Substitutions in a nanobody directed at ribosomal RNA small subunit methyltransferase G

The starting design was a 124-residue nanobody (VHH), modelled against helices and an adjoining strand of ribosomal RNA small subunit methyltransferase G from an Acidobacteriota bacterium. All structures and changes in binding described here were computed, not measured.

Target sequence: MSDALEIYKRELLRWNEKVNLIGPEARANLEEHVSEALSVAEILKPEREVLDFGTGGGLPAIPMAIVSPNARFHLVEADQKKWAFLKHVVRECRLNSVVYGDRLDRALTRFPPDLRFSLVTSRAVGSPEEWLPSLAPWMEPEGRAALFQGTADAEVMHHFRKVAVHKLQRGYLVTFHVEQQ

Starting design: EVQLVESGGGLVQPGGSLRLSCAASGFTFSKYFMSWVRQAPGKGLEWVAVIFDDGSFADYVDSVKGRFTISRDNAKKSLYLQMNSLRAEDTAVYYCARVNPKYDDNDELGIDVRGQGTLVTVSS

The predicted pose of the binder on its target:
Amino acid sequence: MSDALEIYKRELLRWNEKVNLIGPEARANLEEHVSEALSVAEILKPEREVLDFGTGGGLPAIPMAIVSPNARFHLVEADQKKWAFLKHVVRECRLNSVVYGDRLDRALTRFPPDLRFSLVTSRAVGSPEEWLPSLAPWMEPEGRAALFQGTADAEVMHHFRKVAVHKLQRGYLVTFHVEQQ
Amino acid sequence: EVQLVESGGGLVQPGGSLRLSCAASGFTFSKYFMSWVRQAPGKGLEWVAVIFDDGSFADYVDSVKGRFTISRDNAKKSLYLQMNSLRAEDTAVYYCARVNPKYDDNDELGIDVRGQGTLVTVSS
């Protein structure tokens, strides 16, 4: 477990020397970003099938996956350099995660028809009111969404109801429940 | 038709060097990540190295780091593997491979096309 987090951090920094996986702030404060991801995993307690949209260089999804053995993370990232890194990390850390190298709408067409998510997470993907509603048919009946945001405010989300705001060291985690379908 | 043709394999003593080449045709080479994979006698395919489409980044399996260098020349549609300090354990058929630009659950190596291979034998 701790070895996997160290492998992830080492590989992220190594790749980031040539690939823009994370910005300068996240690079300078990597330990804090990882610690925050772990704290969020304690709040969310990921289990079963989890979708992370816009996974990027893996913050926060990879640390959450490492500490959430009862969850399988589905990582959607369209940028080939970023998803190549994610596949590398999934292999090196021996994670039970799946990487989808495509846009969200294309990735959805490739999911098994019975796949349902207990949790959807996303950080730094703008306009969630435009993409989150498209996931409602893919959610378990009591499925949740959790968005990492710079503010506590949330846009109105068709098919999702805001239920909580959690203050984080570096922003907010805003959570939603899917409305009954 | 997509083709990848490897060359440069042969017999070499431990500690020696070889340079593998791969000529690509039938696709826009500069839009694809490229890889080398190898198959030792009696074993499955093993990933060796990958290089980004623009050549800006490369990575290697731990057992060859510091000894092997992957490179590409997009103008010549060519991929290379410089192999130094060769060891008996490097004996394998080496394949030039194109990396699948889209995820596919059934492709654990992430490649969608490979060549017929070139044999490297490292023997004392």

Residues are numbered sequentially along each chain, not by an antibody scheme. In the binder's CDR1, F33 rested against target Q80 and K81. In CDR2, F52 and F57 together covered target W15, K18, V19 and K81, while D54 and D59 formed salt bridges with K81 and R14, respectively. Binder D59 also lay near the like charge of target E11, as did framework K65 near R14. In CDR3, K102 paired with target D102, and Y103 lay against target K87 and Y100. Each step was compared with its parent, the best design up to that point.

1. The D54Q variant looked, in prediction, like neither a better nor a worse binder than the parent, and was not kept. The neutral glutamine gave up the salt bridge to target K81 and found no stable partner. Contacts appeared elsewhere, including binder W47 against target R91, so the bridge may have been dispensable or its loss offset.

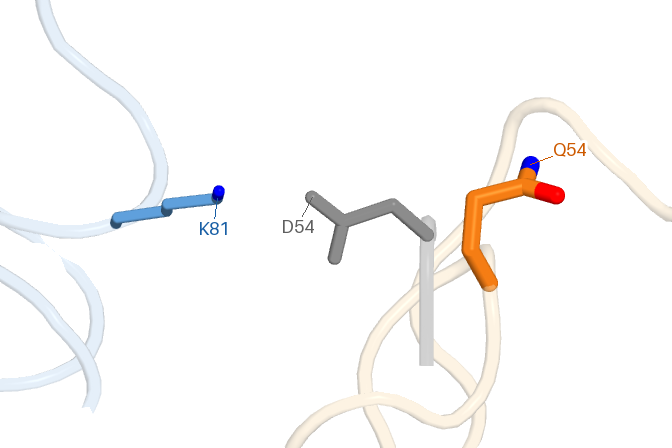
D54Q beside target K81, with the old side chain in gray, the new one in orange and the target residue in blue. Throughout, dashed lines are the polar contacts of just the one model drawn; the text counts only contacts that most of the models share.

2. With F33V in place, the binder was predicted to underperform the parent. The variant could not be placed reliably, but valine probably lacked the reach and flat surface that phenylalanine had offered target Q80 and K81.

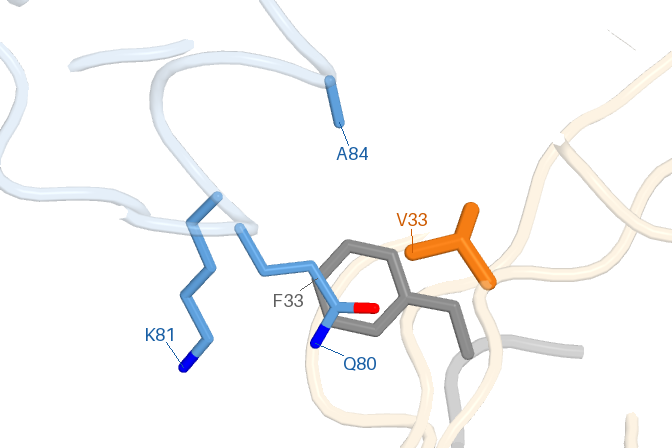
F33V with target Q80, K81 and A84.

3. The pair F33N and D59L was flagged as probably binding far more loosely than the parent. It removed both the ring against target Q80 and K81 and the charge paired with R14. No dependable pose emerged, and the two effects could not be separated.

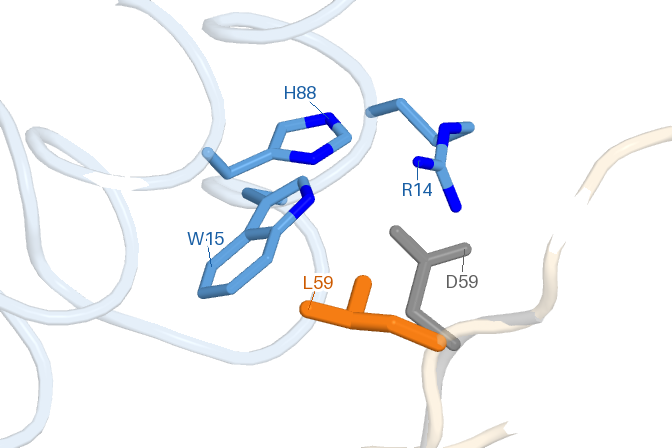
D59L, laid onto the parent's pose, with target R14, W15 and H88.

4. The variant carrying F33Y and F52M was predicted to bind far less tightly than the parent. Tyrosine added a hydroxyl at position 33, and methionine replaced a ring that had touched target W15, V19 and K81. Either could have disturbed the packing, but the variant's position was too uncertain to tell.

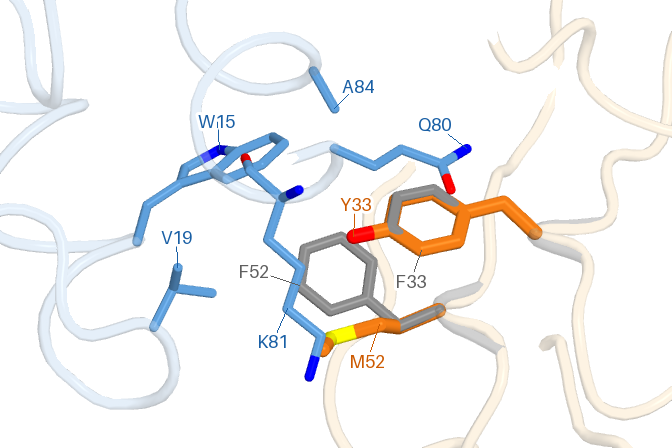
F33Y and F52M, laid onto the parent's pose, with target W15, V19, Q80, K81 and A84.

5. The computed effect of P101S with D105G was to strengthen binding greatly, and this variant became the parent. In CDR3, P101 had only grazed target Q80, W83 and G101, and D105 had grazed V98. In a shifted pose, S101 packed against target W83 and G101, made a backbone-to-backbone hydrogen bond with G101 and also bonded to R110. Binder G105 paired its backbone with that of target S97. Serine supplies the amide hydrogen that proline lacks, and glycine permits unusual backbone angles, which plausibly let the loop align with the target strand. Binder W47, D53 and V99 also gained contacts with target R91, Q80 and W83, respectively.

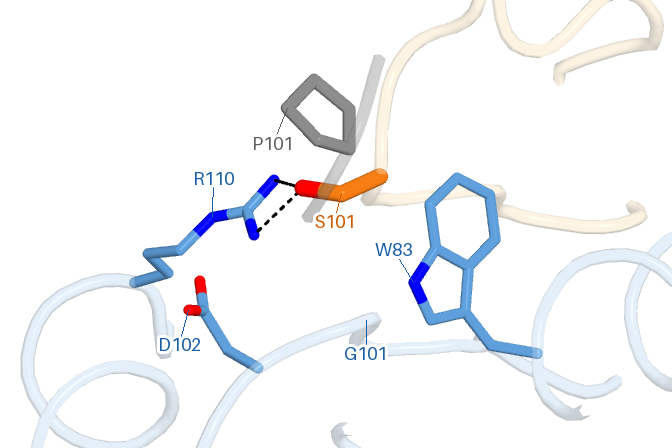
P101S with target W83, G101, D102 and R110, the old binder laid onto the new pose.

6. With K102E in place, the binder fell far short of the parent in predicted binding. Lysine had lain against target V98, Y100 and R110 and bonded to the R110 backbone. Glutamate formed salt bridges with target R106 and R110 but left V98 and Y100, while binder D53, S101 and D104 lost contacts. The new charge pairs apparently did not repay those losses.

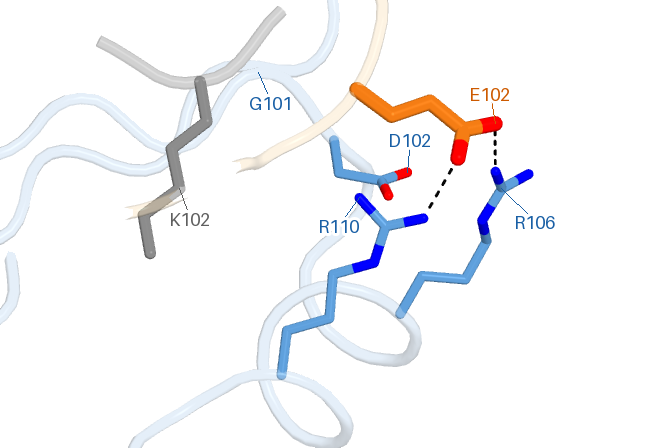
K102E with target G101, D102, R106 and R110, the old binder laid onto the new pose.

7. The combination of S56E and N100F registered as probably much looser than the parent. Binder position 56 merely traded a glancing contact with target K81 for one with K18. N100 had skimmed target W83, K87 and R110, whereas F100 made a backbone hydrogen bond to Q80. The pose shifted, and binder D53, F57 and S101 lost contacts with target Q80, V19 and R110, respectively, which may explain the decline.

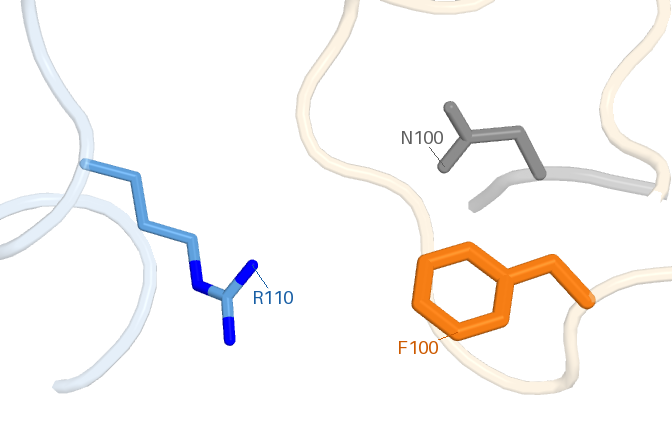
N100F with target R110.

8. The K102R variant was predicted to bind more tightly than the parent and was carried forward. Arginine kept the positive charge and the packing against target V98, but not lysine's contacts with Y100 and R110. The bond from binder D53 to target Q80 also disappeared. The contacts did not explain the gain.

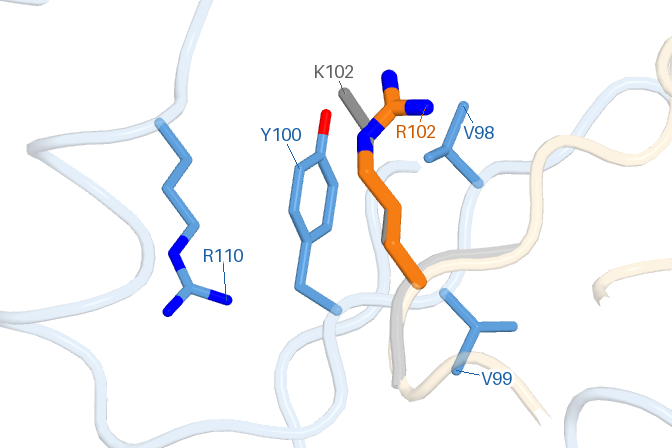
K102R with target V98, V99, Y100 and R110.

9. The modelled effect of R102F with G110E was to weaken binding greatly. In the parent, R102 had touched target V98, and the backbone of binder G110 had bonded to target K87. The variant had no trustworthy pose, and losing either the positive charge or glycine's flexibility could have contributed.

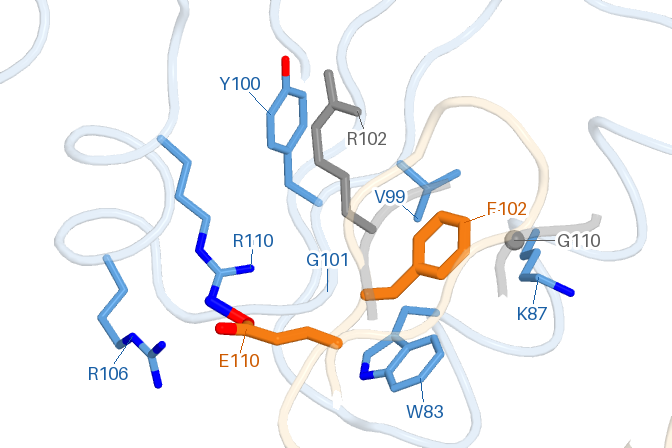
R102F and G110E with nearby target residues, including W83, K87, Y100 and R110.

10. With N100M in place, the binder was predicted to underperform the parent by a wide margin. Asparagine had only brushed target W83 and K87. Methionine, like phenylalanine earlier, made a backbone hydrogen bond to Q80, while binder S101 lost its packing against target G101 and binder G110 its bond to K87. A larger, nonpolar residue here may have distorted CDR3.

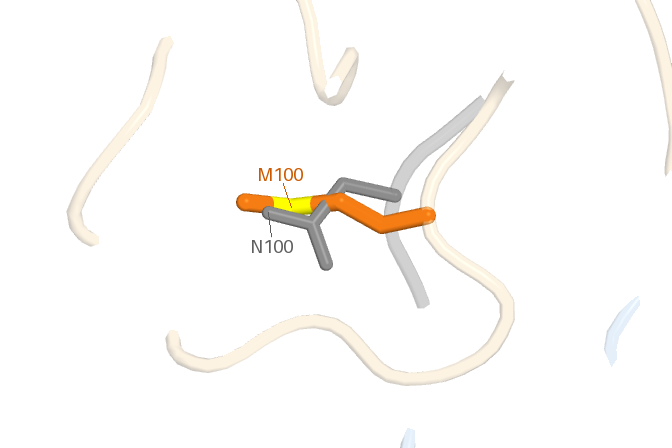
N100M, the old binder laid onto the new pose, with no target residue near enough to draw.

11. The pair F33W and D112V was flagged as probably far looser than the parent. F33 had fitted against target Q80, K81 and A84, whereas binder D112 had no lasting target contact. Tryptophan may have been too bulky, but the variant could not be placed with confidence, and an effect of D112V on loop shape remained possible.

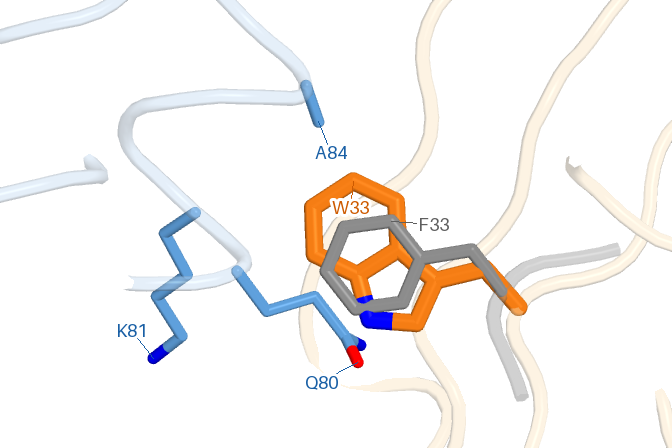
F33W with target Q80, K81 and A84.

12. The variant combining R102F and G105D was computed to bind much less tightly than the parent. F102 lay against target D102 instead of V98, and the restored D105 only grazed V98, without the backbone bond to S97. Binder N106 lost its bond to target N96, and D59 its packing against W15. This was consistent with a role for glycine in strand pairing, although neither substitution was tested alone.

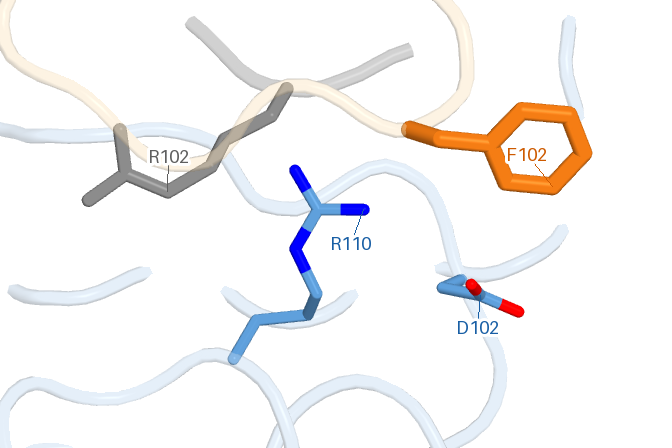
R102F with target D102 and R110, the old binder laid onto the new pose.

13. What N106Q did to predicted binding was weaken it sharply. Asparagine had hydrogen-bonded to target N96, but glutamine found no steady partner, and binder D104 lost its packing against target V98. Both side chains end in an amide, so the extra methylene probably spoiled the geometry.

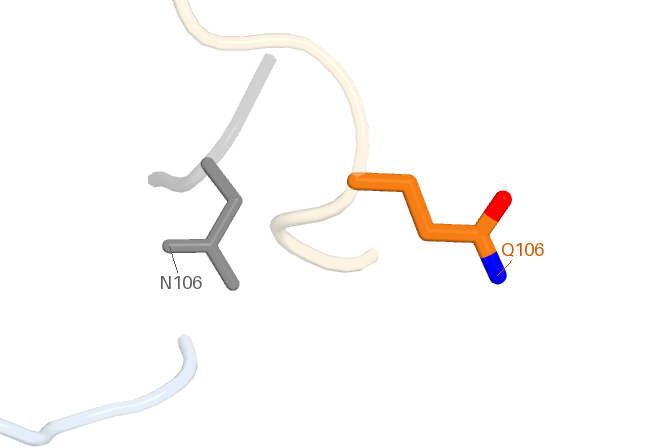
N106Q, the old binder laid onto the new pose, with no target residue within drawing range.

14. The F57V variant looked, in the model, like a far worse binder than the parent. Phenylalanine had covered target W15, K18 and V19. No reliable pose was obtained, but valine was presumably too small to span this largely nonpolar patch.

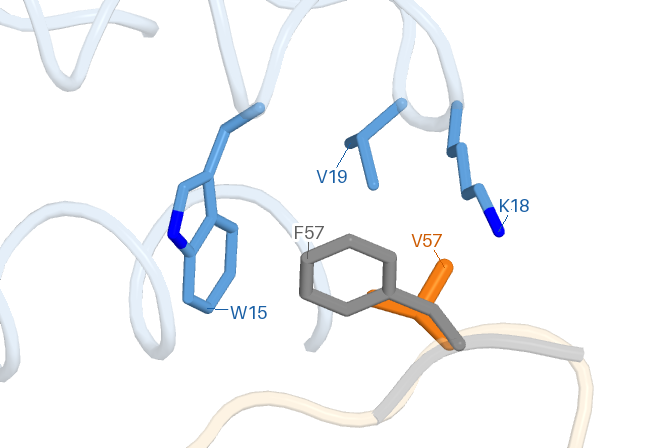
F57V with target W15, K18 and V19.

15. With S101P in place, the binder was predicted to underperform the parent. Proline lost the backbone bond to target G101 and only skimmed Q80, W83 and G101. As the pose shifted, binder Y103 lost its backbone pairing with target V99, and R102 left target V98 and approached the like charge of R106. This reversion isolated position 101 and supported a share for serine in the gain at step 5.

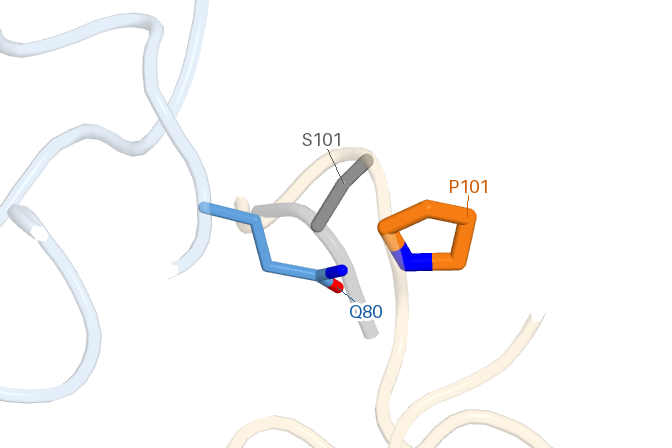
S101P with target Q80, the old binder laid onto the new pose.

The best design came from step 8 and carried P101S, K102R and D105G. It was predicted to bind far better than the starting design, with moderate confidence in the modelled interface.

Final design: EVQLVESGGGLVQPGGSLRLSCAASGFTFSKYFMSWVRQAPGKGLEWVAVIFDDGSFADYVDSVKGRFTISRDNAKKSLYLQMNSLRAEDTAVYYCARVNSRYDGNDELGIDVRGQGTLVTVSS

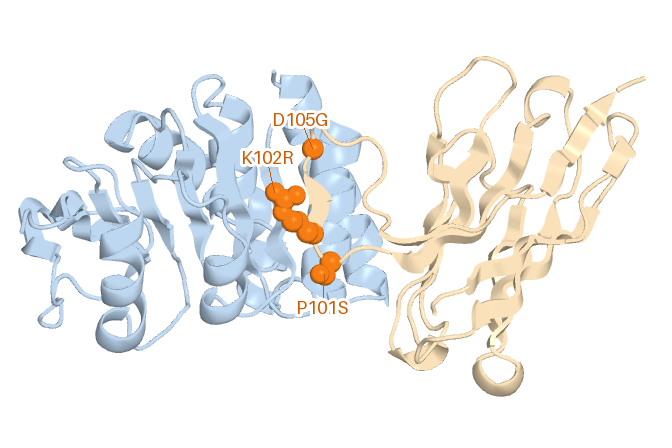
The final complex, with the target in pale blue, the binder in pale orange and the substituted side chains as orange spheres.

Overall, the predictions favored a binder that laid aromatic rings on the target's helices and paired CDR3 with its strand. Binder F33 covered target Q80, K81 and A84, while F52 and F57 covered the patch around W15 and V19. Valine was a poor replacement at 33 and 57, and F52 was never changed alone. Along the strand, the backbones of binder S101, Y103 and G105 bonded to target G101, V99 and S97. That arrangement appeared to suit a free backbone amide at 101, glycine at 105, a positive residue at 102 (preferably arginine) and the short amide of asparagine at 100 and 106. The predictions argued against proline at 101, glutamate at 102 despite its salt bridges, larger nonpolar residues at 100 and a longer side chain at 106.